Our target is the replication initiation protein RepC from Erythrobacter donghaensis, possibly just one domain of it.

The target sequence: MTRKEAHLLFTSGREFIPATDDHQDWIIAACDIGKKLNINPRLMAKGFETLGIEQMLWGLHIVQWRVTEGMIDKNAGAYFNGMLRKAQTNELDLDRTIWGIRTEMGLRN

The starting nanobody, numbered sequentially along its chain rather than by an antibody scheme: DVQLVESGGGLVQPGGSLRLSCAYSGSTSSIKDIDWYRQAPGKERELVAGIYYDKRIGADSTNYADSVKGRFTISRDSAKNTVYLQMNSLKPEDTAVYYCNALAIIGNKPHFYWGQGTQVTVSS

Predicted structure:
Amino acid sequence: MTRKEAHLLFTSGREFIPATDDHQDWIIAACDIGKKLNINPRLMAKGFETLGIEQMLWGLHIVQWRVTEGMIDKNAGAYFNGMLRKAQTNELDLDRTIWGIRTEMGLRN
Amino acid sequence: DVQLVESGGGLVQPGGSLRLSCAYSGSTSSIKDIDWYRQAPGKERELVAGIYYDKRIGADSTNYADSVKGRFTISRDSAKNTVYLQMNSLKPEDTAVYYCNALAIIGNKPHFYWGQGTQVTVSS
């Protein structure tokens, strides 16, 4: 997932797409999403340790998008923690999730 | 290492005002964000306000929880290494321990630091 691809996909979260490929900008962007979603810093730290910088950023963009689209009833932190549990058991597949989002947004299968 | 020390808490009547201070020290050039959180008894710690330097505009940007917008103002004095939370029109539901939190990035690794907290009590 590139920044250009994210800009096209995450239309409700474009303000959180980092301006450069500098890892500090990516960490800051991920943390900005976490604040908007009221995800506590302890869970954020666990996310960075579990996913690394790149998957952390795109995972949080997915959560932000799903919240904005009304797909998550309540607790974005609980949803994100579930994502981390899947990552810890090698069951997380962000590429498959992103493909599903592309289909939902207009690829129609 | 980053150290954070909060001050300015106390007892105040409803409608009153307080100014909290967060003095930060240590590896201060590594700090990217400074935020205020609060925790009321029996509740989860929640974000109140945040301040960060936004490279896109060359200035600080701020954010606020909906429950405090229009009443609280976060600001920074970089010369004093201090972030302030001006709290106006205080309500009993603002009663909590207020903590400051810093995000620092060292060696492309994020670190989160907490102060010890300062008690704010809004009561008749």

Every structure and every change in binding we discuss is a computed prediction, not a measurement.

## Trial 1: K32W/L103W

As long as K32W/L103W is included, the binder is predicted to underperform the incumbent, our best design so far, which here is the starting nanobody. Originally, K32 in the binder's CDR1 rests against target I28, and L103 in CDR3 against target C31. With both tryptophans, no reliable binding arrangement emerges. Their large rings may crowd this helix, though either could be responsible.

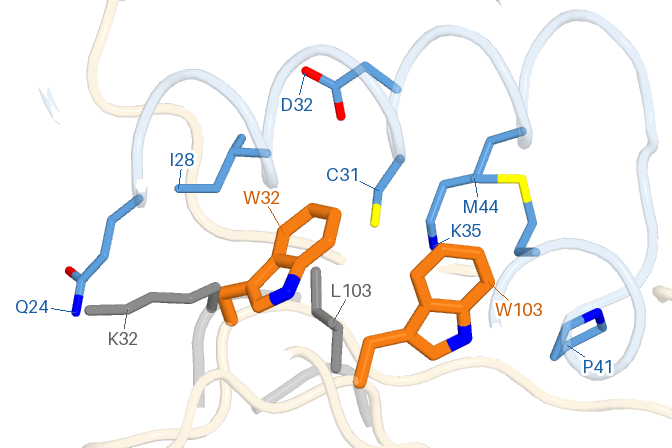
K32W/L103W near target I28 and C31, with old side chains in gray, new ones in orange and target residues in blue. Here and below, any dashes link polar atoms that lie close in one sampled model; only those that persist from model to model count as bonds in the text.

## Trial 2: D35W

Our annotation for D35W is affinity-reducing, by prediction. The binder's D35, in CDR1, lies against the target's K35 and forms a salt bridge with it. Tryptophan removes the negative charge and adds a lot of bulk, and the complex can no longer be modelled with confidence. We can infer that a small acid suits this lysine better.

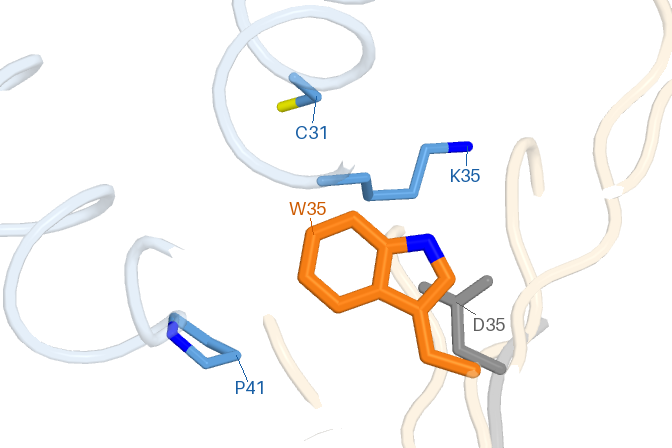
D35W with target C31, K35 and P41.

## Trial 3: H111Y

As for H111Y, the binder ends up binding better in the prediction. Yet neither histidine nor tyrosine at this CDR3 position keeps a steady contact with the target, so the contacts don't explain the gain. Tyrosine might help shape the loop, but that is conjecture. We carry H111Y forward in the new incumbent.

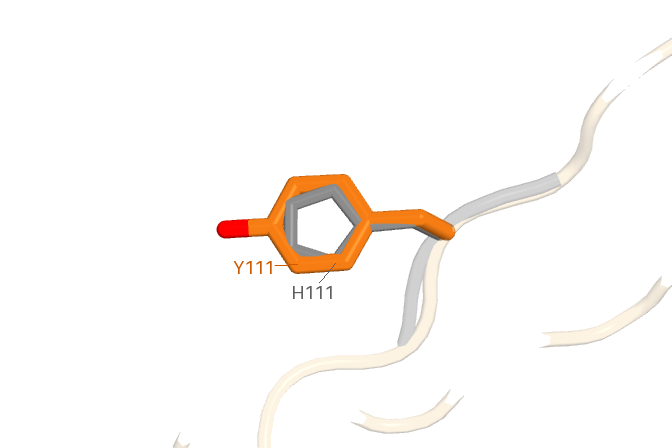
H111Y, with no target residue close enough to be drawn.

## Trial 4: D33R/F112H

With D33R/F112H on the binder, predicted affinity decreases relative to the incumbent. Look first at CDR1, where D33 forms a salt bridge with target K35 but sits near the like-charged target D32. Arginine just reverses the problem, pairing with D32 while facing K35. In CDR3, F112 covers target C31, P41, M44 and A45, whereas histidine holds no steady contact.

The whole binder shifts. Its K55 gains a salt bridge to target D22, and its R56 and P110 reach target A19 and C31, respectively. But its Y37 and W114 leave target P41, and its N108 leaves target H23. Losing nonpolar contact plausibly outweighs the gains, so the incumbent stays.

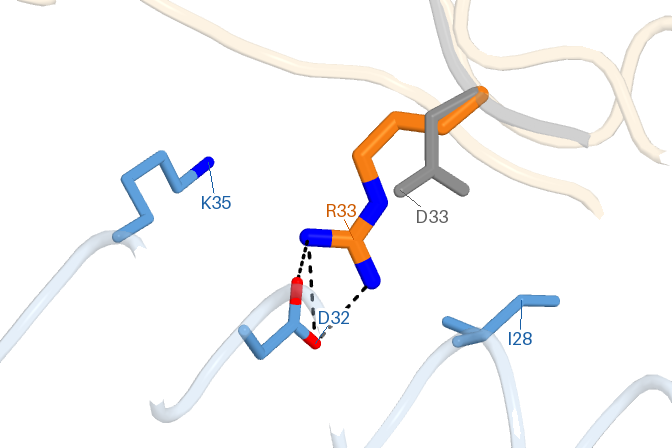
D33R with target I28, D32 and K35, the old binder laid onto the new pose.

## Trial 5: R56G/L103I

So long as it carries R56G/L103I, the binder is expected to fall far short of the incumbent. R56, in CDR2, hydrogen-bonds to the backbone of target E15, and glycine makes no lasting contact. Isoleucine at 103 still touches target C31, as leucine did. The missing hydrogen bond is the visible loss, but a more flexible CDR2 or isoleucine's different branching could also matter.

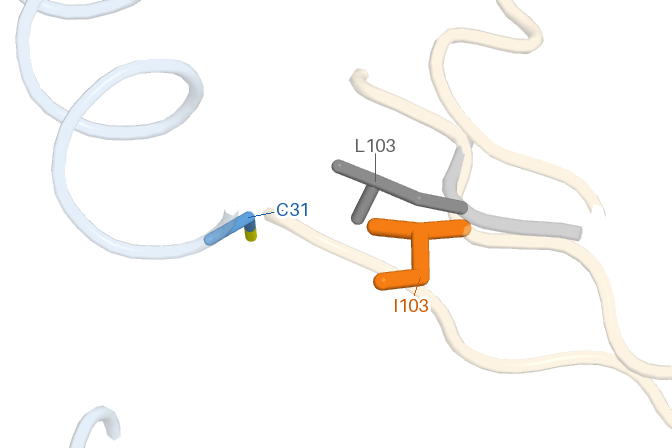
L103I beside target C31.

## Trial 6: I105K

The predicted annotation for I105K is strongly affinity-reducing. In the incumbent, I105 of CDR3 nestles against Q24, I27 and I28 on a target helix. With lysine, we get no trustworthy pose. This mutation comes alone, so we can assign it the loss. The likely reason is that a charged, flexible side chain is a poor partner for the target's isoleucines.

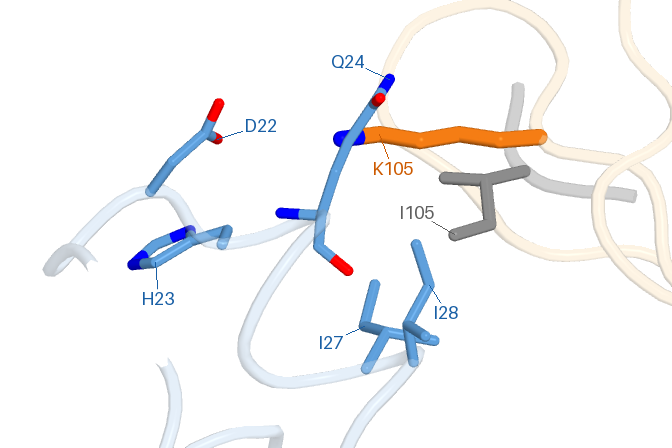
I105K near target Q24, I27 and I28, the variant laid onto the earlier design's pose.

## Trial 7: N101P/F112N

As for N101P/F112N, the binder comes out binding far worse in the model. Both positions are in CDR3: N101 only grazes target P41, while F112 spans the patch of target C31, P41, M44 and A45. The variant has no dependable pose. A small polar amide is probably a poor cover for that patch, and proline may also distort the base of the loop.

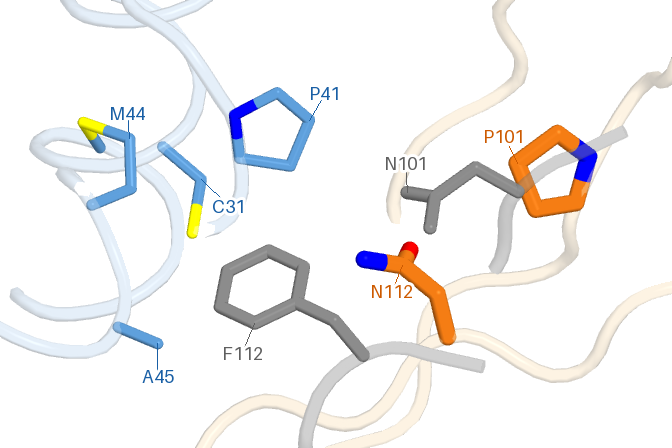
N101P/F112N with target C31, P41, M44 and A45.

## Trial 8: K32E/N108G

Put K32E/N108G on the binder, and computed affinity drops below the incumbent's. At binder position 32, lysine's contact with target I28 gives way to a glutamate hydrogen bond with target Q24. In CDR3, N108 leans on target H23, whereas glycine merely brushes target I27 and I53. The new hydrogen bond apparently doesn't repay the lost packing, and we keep the incumbent.

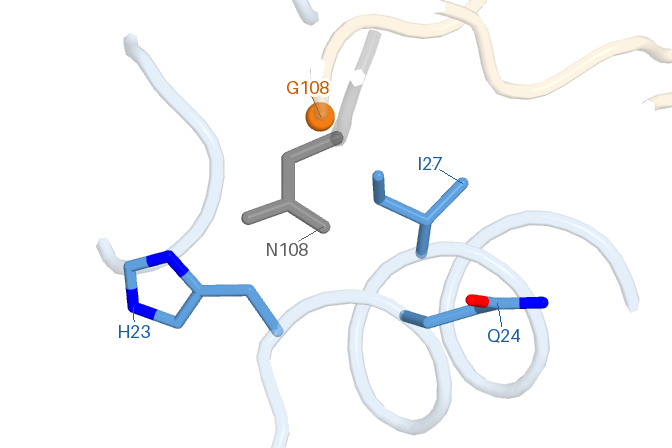
N108G with target H23, Q24 and I27.

## Trial 9: K32L/F112V

As long as K32L/F112V is present, the binder is predicted to lag far behind the incumbent. Leucine replaces the lysine beside target I28, and valine replaces the ring over target C31, P41, M44 and A45. Both are hydrophobic, yet no convincing complex results. Valine may be too short to span the patch, although we can't rule out the leucine as the cause.

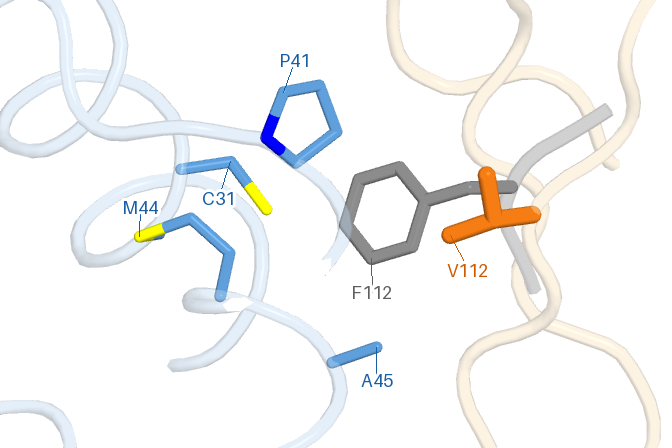
F112V with target C31, P41, M44 and A45.

## Trial 10: D33M/Y52D

We annotate D33M/Y52D as strongly affinity-enhancing in the prediction. The binder's D33 gives up its salt bridge with target K35, but also its awkward closeness to target D32, and methionine settles against target I28 and C31. In CDR2, Y52 only skims target D32 and K35, and the aspartate replacing it puts a like charge near D32.

That last change looks unhelpful, so methionine's nonpolar fit is the more plausible source of the gain, though nothing isolates it. Both mutations join H111Y in the new incumbent.

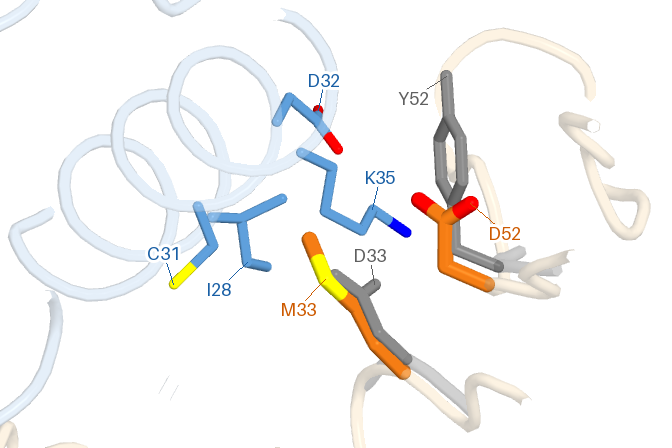
D33M/Y52D with target I28, C31, D32 and K35.

## Trial 11: D35E

As for D35E, the binder is predicted to end up binding much worse. Glutamate keeps both the packing and the salt bridge with target K35, and the binder's D52 now pairs with that lysine too. The visible loss is elsewhere: the binder's R56 drops its hydrogen bond to the target backbone, which in this incumbent is at I17. The contacts don't fully explain so large a fall, but perhaps the extra methylene nudges the binder out of position.

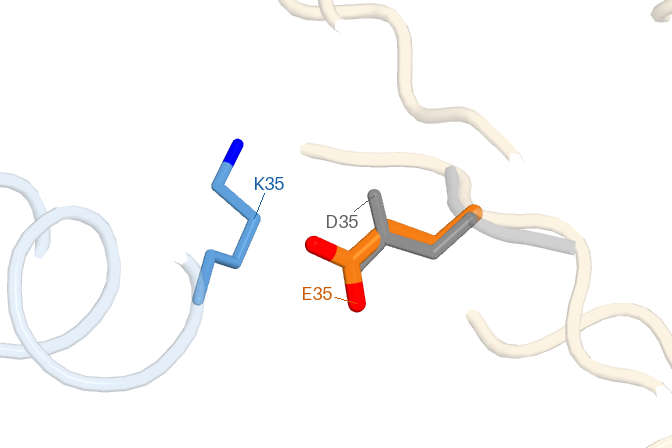
D35E beside target K35.

## Trial 12: R56N/L103N

For the R56N/L103N variant, modelled affinity is sharply decreased relative to the incumbent. Before the change, the binder's R56 reaches the backbone of target I17, and its L103 sits against target C31. Afterward, the binder can't be placed reliably. Asparagine may be too short for the first role and too polar for the second, and we can't separate those effects.

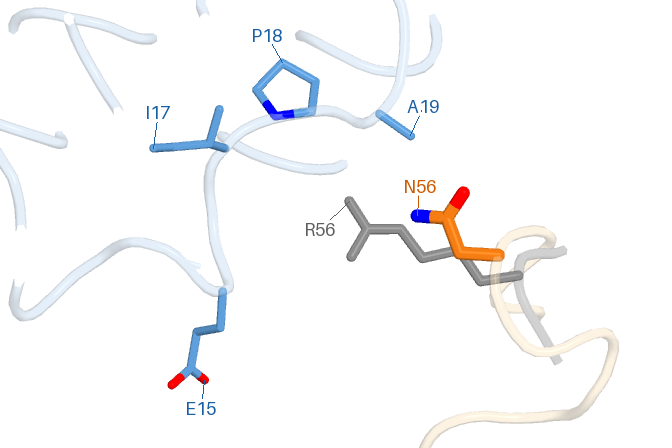
R56N with target E15, I17, P18 and A19.

## Trial 13: N108H/F112E

While it includes N108H/F112E, the binder is expected to underperform the incumbent by a wide margin. Histidine replaces the asparagine touching target H23, and glutamate replaces the phenylalanine over target C31, P41, M44 and A45. No credible pose remains. Burying a charge on that nonpolar surface would be costly, which makes glutamate the likelier cause, without clearing the histidine.

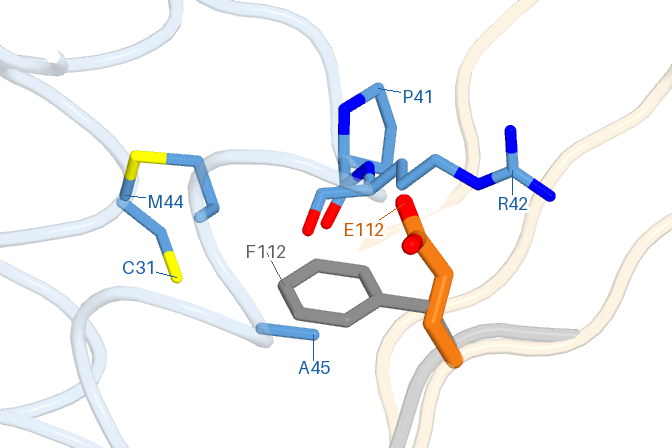
F112E near target C31, P41, M44 and A45, the variant laid onto the earlier design's pose.

## Trial 14: L103Y/I105H

The annotation for L103Y/I105H is strongly affinity-reducing, as computed. In the incumbent, these CDR3 side chains line the same target helix, L103 at C31 and I105 at Q24, I27 and I28. With tyrosine and histidine, the pose becomes uncertain. Flat rings carrying polar groups may fit poorly where branched aliphatic side chains sat.

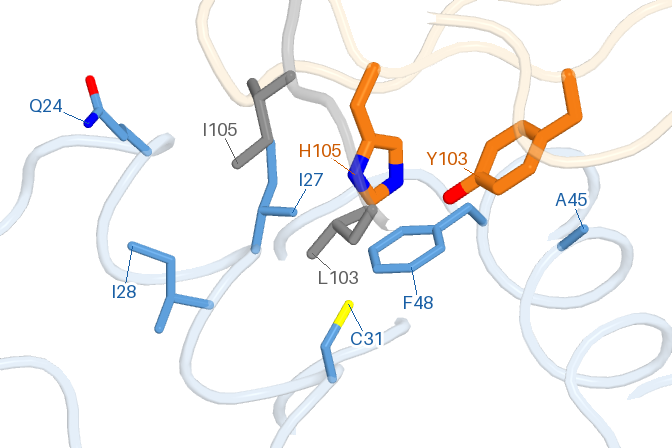
L103Y/I105H with target Q24, I27, I28 and C31.

## Trial 15: D35E/N101I

As for D35E/N101I, the binder winds up with far weaker predicted binding. Glutamate again keeps the salt bridge to target K35. Isoleucine at 101 firms up a marginal contact with target P41, and the binder's W114 gains target R42. Meanwhile, the binder's K32 loses target I28, its R56 loses the backbone of target I17, and its F112 loses target M44. We saw D35E fare about as poorly alone, so isoleucine offers no rescue, and its own effect is unclear.

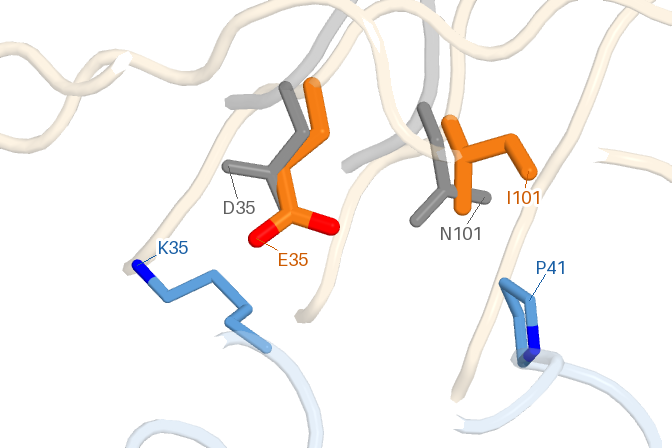
D35E/N101I with target K35 and P41.

## Trial 16: D35P

With D35P on the binder, predicted affinity falls far below the incumbent's. Proline still touches target K35 but cannot form the salt bridge. The binder's M33 and D52 pick up that lysine, by packing and by a salt bridge respectively, and its framework L47 gains a backbone hydrogen bond with target N38. These evidently don't compensate. Taken with tryptophan and glutamate, this suggests that position 35 needs aspartate's charge and size together.

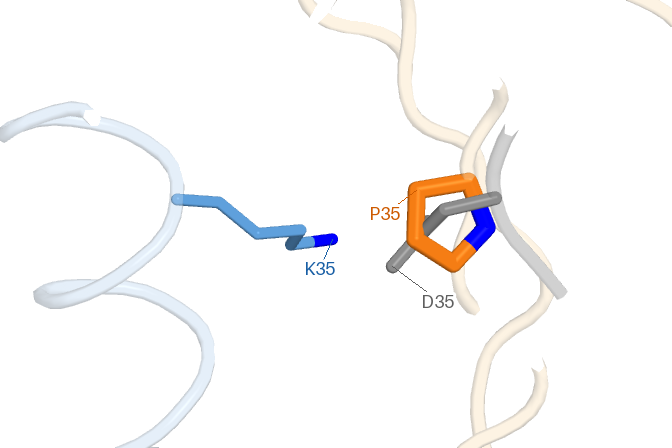
D35P beside target K35.

## Trial 17: D52K/N108E

As long as D52K/N108E is included, the binder is predicted to outbind the incumbent. At binder position 52, lysine turns a like-charge encounter with target D32 into a salt bridge. Glutamate at 108 keeps asparagine's contact with target H23 and adds a hydrogen bond to it. Nearby, the binder's M33 reaches target K35, and its G107 forms a backbone hydrogen bond with target Q24. Both mutations make chemical sense, so we can't credit either alone, and both are carried forward.

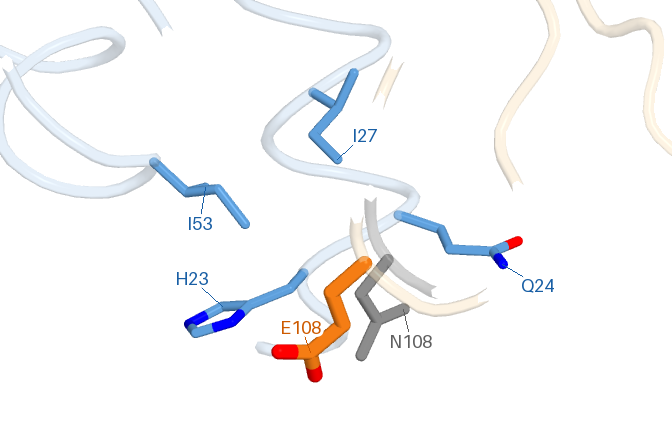
N108E with target H23, Q24, I27 and I53.

## The best design and what this target wants

That incumbent is our overall best. It differs from the start by D33M/Y52K/N108E/H111Y, has a confidently modelled interface, and is predicted to bind far better.

Its sequence: DVQLVESGGGLVQPGGSLRLSCAYSGSTSSIKMIDWYRQAPGKERELVAGIKYDKRIGADSTNYADSVKGRFTISRDSAKNTVYLQMNSLKPEDTAVYYCNALAIIGEKPYFYWGQGTQVTVSS

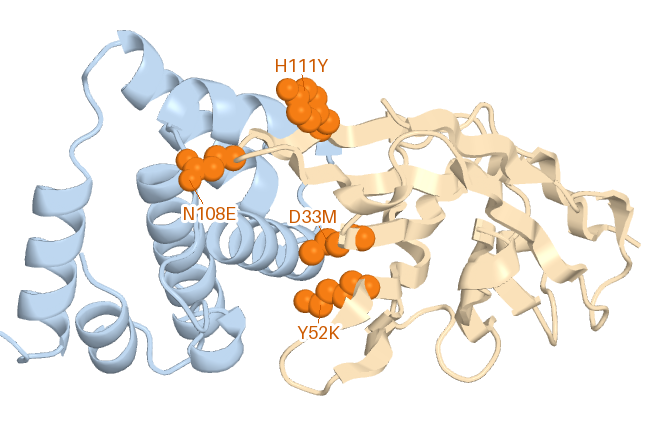
The whole final complex, with the target in pale blue, the binder in pale orange and the side chains that differ from the start as orange spheres.

So what do the predictions favor? At the center, they favor nonpolar side chains fitted to the target's helices: the binder's M33 against target I28 and C31, L103 against C31, I105 against I27 and I28, and F112 across C31, P41, M44 and A45. The binder's P110 extends this to target I27 and F48, while its framework Y37 and W114 meet target P41.

Around that center, they favor matched polar partners. That means a short acid at binder position 35 for target K35, and lysines at binder positions 52 and 55 for target D32 and D25. The binder's R56 reaches the backbone of target I17, its E108 hydrogen-bonds to target H23, and its K32 rests on target I28. Tyrosine is preferred over histidine at binder position 111, for reasons the contacts don't reveal.

The clearest things to avoid are lysine at binder position 105 and replacing the binder's D35, even with glutamate. Every variant altering the binder's K32, R56, L103 or F112 also fares worse, though always with a second mutation present, so those warnings are less certain. Overall, the predictions favor preserving the shape of the nonpolar center and giving the polar residues around it partners of the right charge and length.